User: The target is a putative deoxycytidine triphosphate deaminase from bacteria.

Target sequence: MILTGPQIGAEVEEGRIAISPFDASLLSPNSYDFQLSSDIGWYARHWWGGHTLDCRRPNPFVRATIPEEGMVLRPGRIYLASTAETIGSEHFVPIIRARSSTARTGLFVHCTADLIDLGSLGRLTLQFHAVQPVRVYPGQRIGQVTFWVPTGRRELYRGKYQGSTLPEPSQIWRDFRAEDPRGSSA

Starting nanobody, numbered sequentially: QVQLVESGGGLVQPGGSLRLSCAASGSIFSDLDMGWYRQAPGEQRESVASMSSDGITAYADSVKGRFTISRDNAKNTVALQMNSLKPEDTAVYYCHALEISGRRFKIYWGQGTQVTVSS

In silico complex, binder last:
């Protein structure tokens, strides 16, 4: 069952949902509109061959700041950005959703990774894909989060992105090095 | 355990100003997300202003441009400067803190301070 906007606000007040900073005017009937931080990044070209990411290795990642005058996001690249707010709950499952107005510009704010596990807490990483060039700005109401009542025994998130405050590049390479968590291959 | 103590409430005429202050103890203040809520008689408590530990602010629409939240990490205080006060701002104002520790968070409330805007 999805929480209503008034219920999201009540759960923030009661400490069962974290949204920090919290602005009650960003509540919608079934969601909270989150804002874009200025932190953004994308994968760099490898010196040996361009853009191919290798899931067995950490891939070079460029970090940048979205300037006040905005930054144009271009097709053909995934941008990793973050919410301005710290968001999480041990009680209600957050799911990232697009705002209709943002989606109508052809900007995807999550590609296929919108489910946030219970117990995750941090600024949420956004995966931007733009169908056409789109300018974005820090503080823009760039997407929304919904909160859902789970059923059954809770298991809380303990994974690799816990407590993130900046967009985190993929750590998929750790899946190939389960017996060696730091991944010593070159 | 975080303890929060508000001060600076009182009676003021419409159009006047007040500055609320909240002193925090019992945790590393620079790691706290701080905020202000208010509750008018017979109404639900509502968020007024908030500030993350790294200085990102948010304001309710009803107070934008009139209220300013600020923090002083050296004094372990957060303040709410309230200008152009209206009768609708009459409420008990509560200091609020969010403490994040690893994968958990806790919230703390102050006792509240009365603000009355009346001629």
């Amino acid at each position: 069952m999805i929480l209503t906007g008034p219920q999201i606000g009540a759960e923030v007040e009661e400490g069962r949902i974290a949204i920090s900073p919290f602005d009650a005017s960003l509540l919608s009937p079934n969601s909270y509109d989150f804002q874009l931080s200025s932190d953004i990044g994308w994968y760099a070209r490898h010196w040996w061959g361009g853009h191919t990411l290798d899931c067995r290795r950490p891939n070079p990642f460029v970090r940048a700041t979205i300037p006040e005058e905005g930054m144009v996001l271009r097709p053909g690249r995934i941008y990793l950005a973050s919410t301005a707010e710290t968001i999480g709950s041990e009680h209600f499952v957050p799911i990232i959703r697009a705002r209709s107005s943002t989606a109508r510009t052809g900007l995807f704010v999550h590609c296929t990774a919108d489910l946030i596990d219970l117990g995750s807490l941090g600024r949420l990483t956004l995966q931007f894909h733009a169908v056409q060039p789109v300018r974005v700005y820090p503080g823009q109401r760039i997407g929304q989060v919904t909160f859902w009542v789970p059923t059954g025994r809770r298991e809380l998130y303990r994974g690799k992105y816990q407590g993130s405050t900046l967009p985190e590049p993929s750590q998929i390479w750790r899946d190939f090095r389960a017996e060696d968590p730091r991944g010593s291959s070159a | 355990q975080v303890q929060l103590v508000e001060s600076g409430g009182g009676l003021v005429q419409p159009g006047g100003s007040l500055r609320l202050s909240c002193a925090a103890s019992g945790s590393i203040f620079s790691d706290l997300d701080m905020g202000w809520y208010r509750q008018a008689p017979g109404e639900q408590r509502e968020s007024v202003a908030s500030m993350s530990s790294d200085g990102i602010t948010a304001y309710a629409d009803s107070v934008k441009g009139r209220f300013t939240i600020s923090r002083d990490n050296a004094k372990n205080t957060v303040a709410l400067q309230m200008n152009s006060l209206k009768p609708e701002d009459t409420a008990v104002y509560y200091c609020h803190a969010l403490e994040i520790s690893g994968r958990r968070f806790k919230i703390y409330w102050g006792q509240g301070t009365q603000v009355t805007v009346s001629s």

Every structure and binding outcome here is computed; none is measured.

Sort the nanobody mutant Ser50Leu, Arg103Phe, Arg104Met into one of three bins: stronger binder, weaker binder, or no change.

Expert: Weaker binder, as predicted, with no reliable pose. In the starting design, Ser50 in CDR2 rests on target Pro21 and hydrogen-bonds to the backbone of target Phe22, a bond leucine's side chain cannot make. In CDR3, Arg103 lies against target Arg158 and Gln162, while Arg104 grazes target Glu90 and Leu121. No single mutation can be blamed, and the start remains the working design.

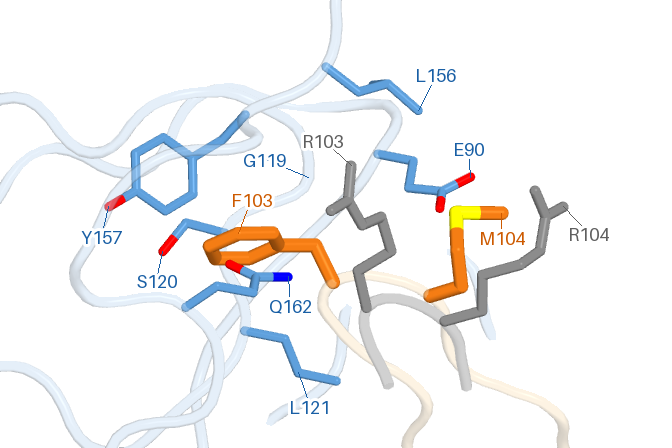
Arg103Phe and Arg104Met overlaid on the earlier pose near target Glu90, Leu121 and Gln162, with old side chains gray, new ones orange and target residues blue. Throughout, dashed lines are the polar contacts of just the one model drawn; the text follows the consensus of the predictions, so the two can differ.

User: Would Ser50Arg, Arg103Gly and Phe105Gly together be a step backward?

Expert: Yes, predicted binding worsens, and the placement becomes uncertain. Phe105 in CDR3 covers target Gly15, Ile17, Ala18 and Leu121, and glycine has no side chain to replace it. That may matter, though the other mutations could contribute too.

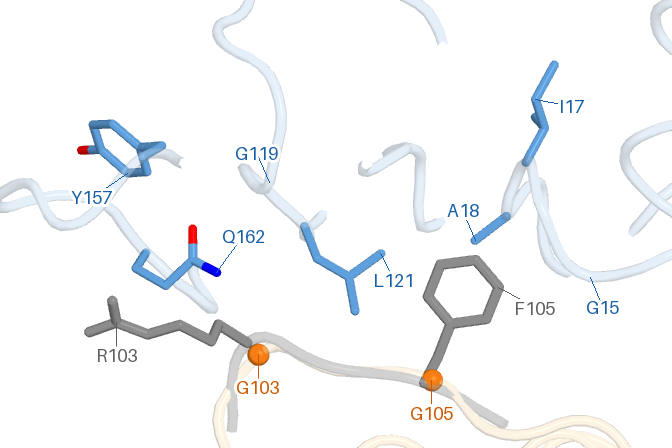
Arg103Gly and Phe105Gly overlaid on the earlier pose near target Gly15, Ala18, Leu121 and Gln162.

User: Thinking about Thr57Ser. Worth it?

Expert: Probably not; binding is predicted to fall, and no clear pose emerges. Thr57 in CDR2 only brushes target Pro21, so the contacts don't explain why losing a methyl group matters.

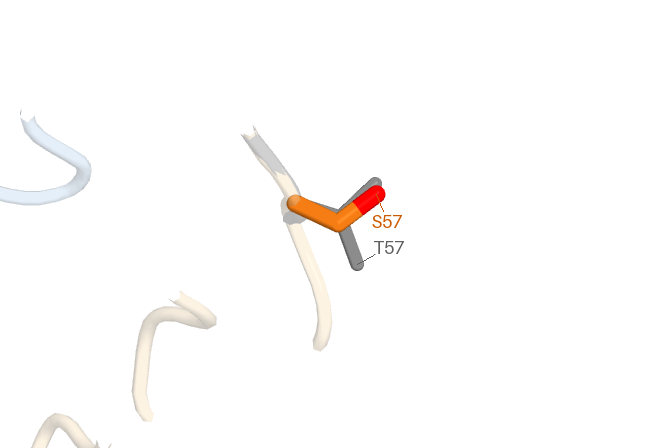
Thr57Ser, with no target residue close enough to draw.

User: Is Phe105Leu stronger, weaker or unchanged?

Expert: Predicted weaker, without a dependable pose. Leucine is still hydrophobic, which suggests that the patch around target Gly15 and Ala18 suits a broad, flat ring.

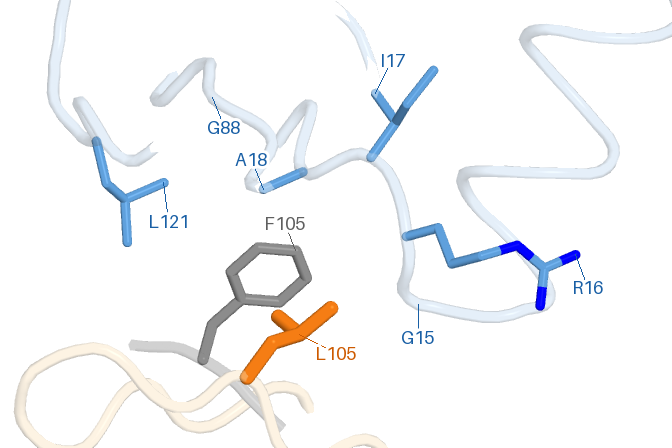
Phe105Leu overlaid on the earlier pose near target Gly15, Ile17, Ala18 and Leu121.

User: Would Ser53Lys set the binder back?

Expert: No, it is a predicted step forward. Neither serine nor lysine at this CDR2 position keeps steady contact with the target, so the contacts offer no reason. Lys53 joins the working design.

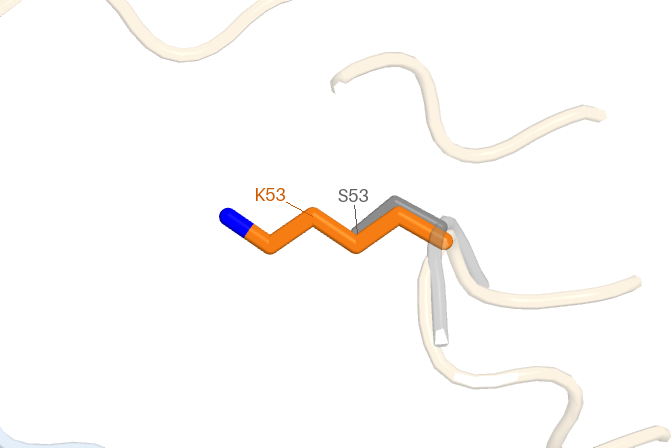
Ser53Lys, with no target residue near enough to show.

User: Is Ile107Val worth making?

Expert: Not for binding; essentially no change is expected. Ile107 in CDR3 touches target Glu14 and Gly15, while the shorter valine reaches only Gly15. The binder's Arg103 also comes off target Arg158. Those lost contacts appear dispensable, but the working design keeps isoleucine.

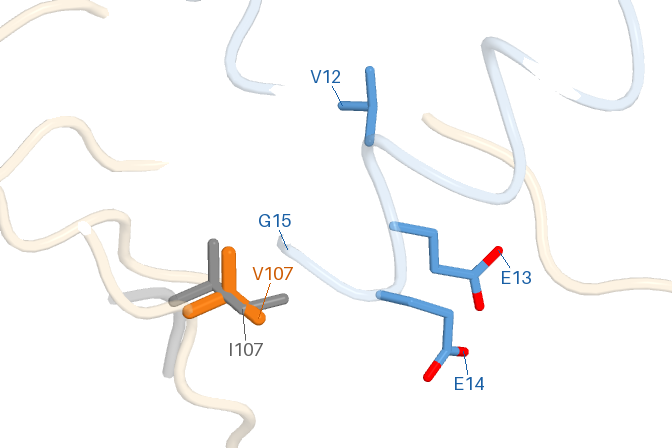
Ile107Val beside target Glu13, Glu14 and Gly15.

User: Which bin does Ile107Asn fall into?

Expert: Much weaker, by prediction, with no trustworthy pose. Since valine is tolerated, the likely trouble is putting a polar amide where a branched hydrocarbon lay against target Gly15.

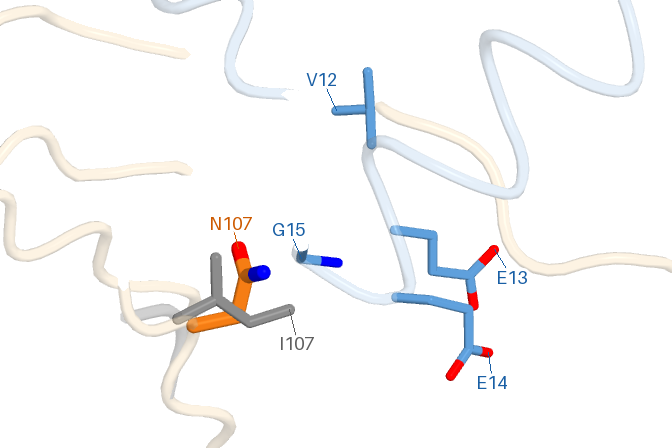
Ile107Asn overlaid on the earlier pose beside target Glu14 and Gly15.

User: Would Ser50Asn be a step backward?

Expert: No, modelled binding improves. Like serine, asparagine sits on target Pro21 and hydrogen-bonds to the backbone of target Phe22. Its amide may fit there better, though the contacts don't establish that. The binder's Arg103 leaves target Arg158, but that also happens with Ile107Val, which brings no gain. Asn50 joins Lys53 in the working design.

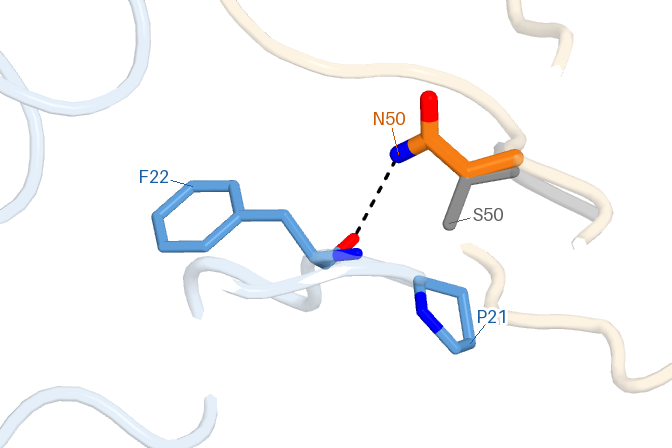
Ser50Asn beside target Pro21 and Phe22.

User: Thinking about Phe105Met. Worth it?

Expert: Probably not; a drop in binding is predicted. Methionine touches everything phenylalanine does in the working design: target Gly15, Arg16, Ile17, Ala18 and Leu121. However, the binder's Arg104 loses a salt bridge to target Glu90, and its Ile107 slips off target Glu14. A flexible chain may support the CDR3 loop less well than a rigid ring.

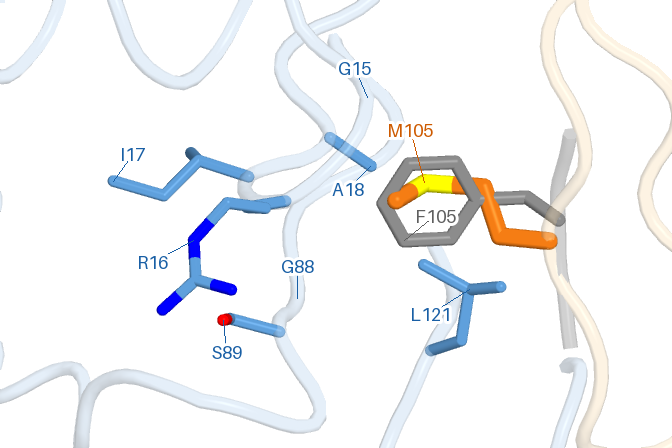
Phe105Met among target Gly15, Arg16, Ile17, Ala18 and Leu121.

User: Stronger, weaker or no change for Ile107Gln?

Expert: Far weaker in the prediction, and the pose is unresolved. Glutamine is longer than asparagine yet fares similarly, reinforcing the inference that the spot by target Gly15 prefers a nonpolar partner.

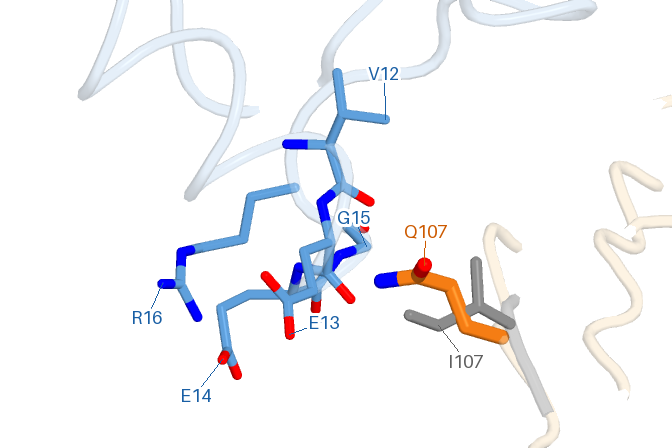
Ile107Gln overlaid on the earlier pose near target Glu14, Gly15 and Arg16.

User: Would Asp33Leu lose ground?

Expert: Yes, predicted binding worsens sharply, leaving no credible pose. Asp33 in CDR1 rests against Ser20, on a target strand, and hydrogen-bonds to it. Leucine is similar in size but has no acceptor in its side chain, so the lost bond is a plausible cause.

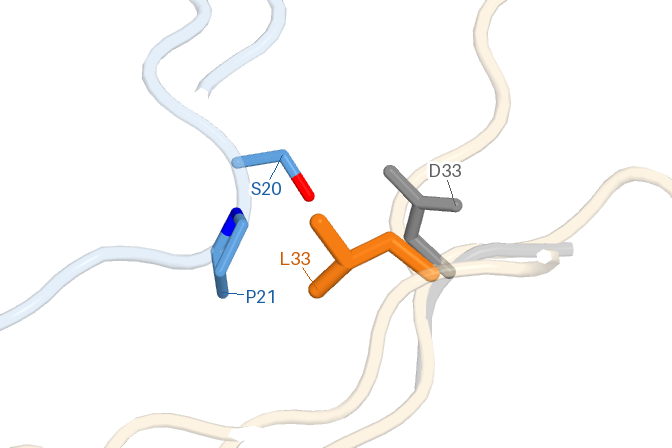
Asp33Leu overlaid on the earlier pose beside target Ser20 and Pro21.

User: Is Phe105Ile worth a try?

Expert: Probably not; binding is expected to weaken. Isoleucine keeps target Gly15, Ala18 and Leu121 but misses Arg16 and Ile17. The binder's Arg103 takes over the salt bridge to target Glu90 from Arg104 and reaches target Gly119, while its Ile107 leaves target Glu14. Leucine, methionine and isoleucine all fall short, so hydrophobicity alone seems unable to replace the ring.

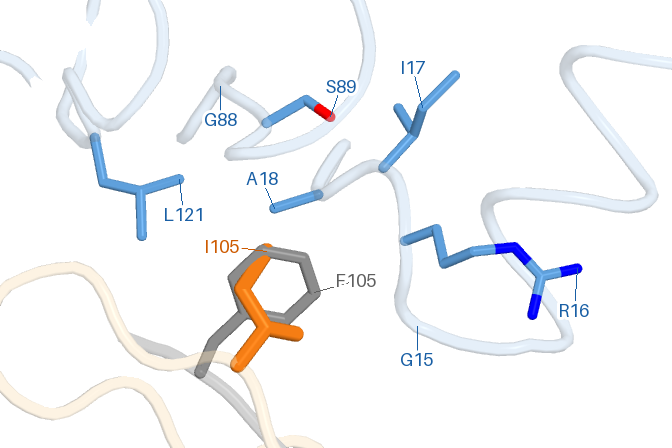
Phe105Ile near target Gly15, Arg16, Ile17, Ala18 and Leu121.

User: How would you bin Asn50Lys, Ile56Met and Arg103His together?

Expert: As a much weaker predicted binder, with no settled pose. In the working design, Ile56 in CDR2 contacts target Pro21 and Ala84, while Arg103 touches target Gln162 and hydrogen-bonds to the backbone of target Tyr157. Lysine may be too long for Asn50's place against target Pro21 and Phe22, but this mutant can't separate the three effects.

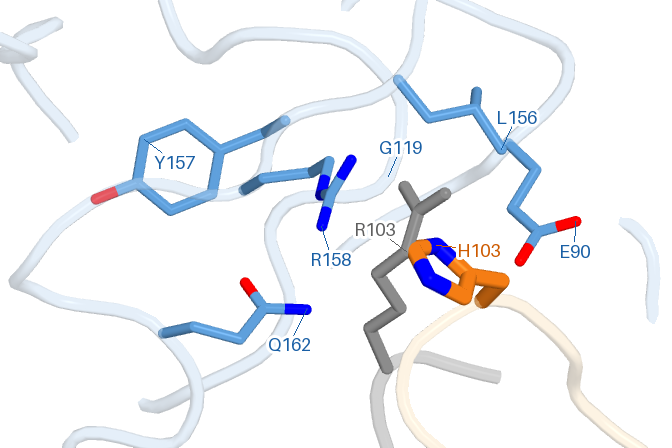
Arg103His near target Tyr157, Arg158 and Gln162.

User: Would Asn50Asp, Arg104Tyr and Ile107Val be a step backward?

Expert: Yes, a large one in the prediction, with no convincing placement. Aspartate lacks asparagine's hydrogen-bond donor, which may matter at the backbone of target Phe22, and tyrosine cannot keep Arg104's salt bridge to target Glu90. Ile107Val is neutral alone, so suspicion falls on the other two.

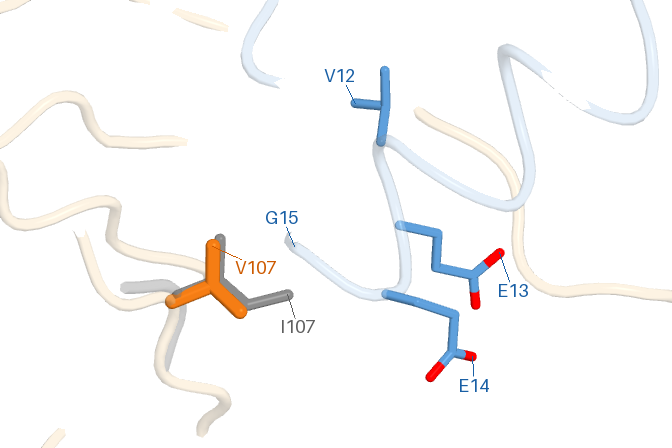
Ile107Val overlaid on the earlier pose near target Glu14 and Gly15.

User: Thinking about Ile56Trp, Arg103His and Ile107Val. Worth it?

Expert: Probably, yes. A gain in binding is predicted, and all three enter the working design. Trp56 keeps target Pro21 and Ala84 and extends to Ser37, Pro138 and Gly139. His103 retains target Gln162 without the bond to Tyr157, and Val107 retains target Gly15 without Glu14. The binder's Asp54 also settles against target Arg123. Tryptophan's wider coverage is a plausible explanation, but no mutant isolates it.

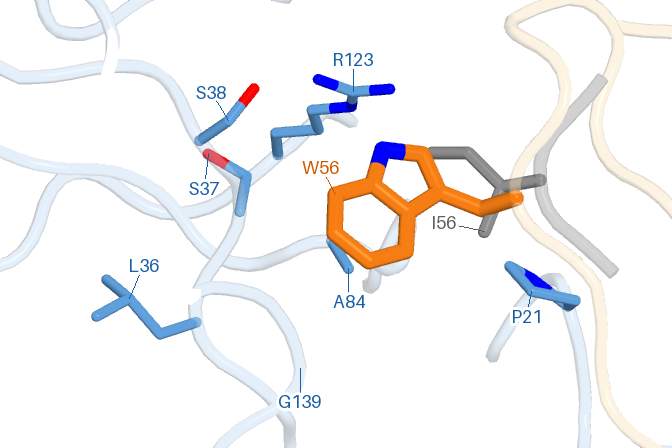
Ile56Trp among target Pro21, Ser37, Ala84 and Gly139.

User: Which design comes out best, and what does this target want?

Expert: The best carries Ser50Asn, Ser53Lys, Ile56Trp, Arg103His and Ile107Val. It is predicted to bind far better than the start, with moderate confidence in the interface.

Final sequence: QVQLVESGGGLVQPGGSLRLSCAASGSIFSDLDMGWYRQAPGEQRESVANMSKDGWTAYADSVKGRFTISRDNAKNTVALQMNSLKPEDTAVYYCHALEISGHRFKVYWGQGTQVTVSS

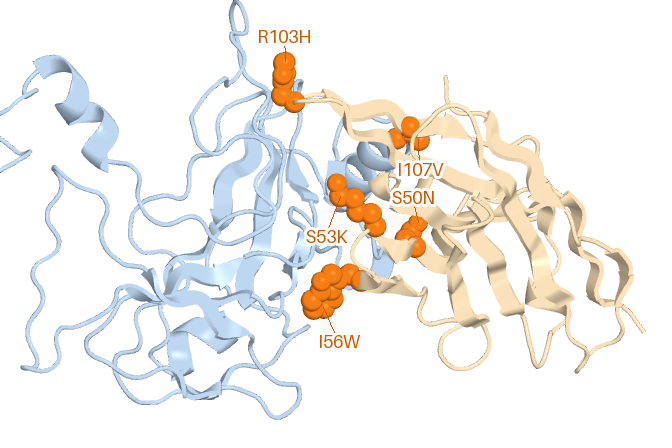
The final complex, with the target pale blue, the binder pale orange and side chains that differ from the start as orange spheres.

The predictions favor an aromatic ring at binder position 105, over target Gly15 to Ala18 and Leu121, and a branched nonpolar residue at 107, against target Gly15. They favor hydrogen bonds from Asp33 to target Ser20 and from a compact, neutral Asn50 to the backbone of target Phe22. Trp56 with His103 does well in combination, while Lys53 helps for unclear reasons.

The modelled interface also includes binder Tyr37, Arg45 and Trp109 around target Glu13, and a salt bridge from binder Asp54 to target Arg123, though no mutant tests these.

The predictions argue against amides at binder position 107, aliphatic replacements at 105, leucine at 33 and serine at 57. Leucine or charged residues at 50 also look risky, although they appear only alongside other mutations.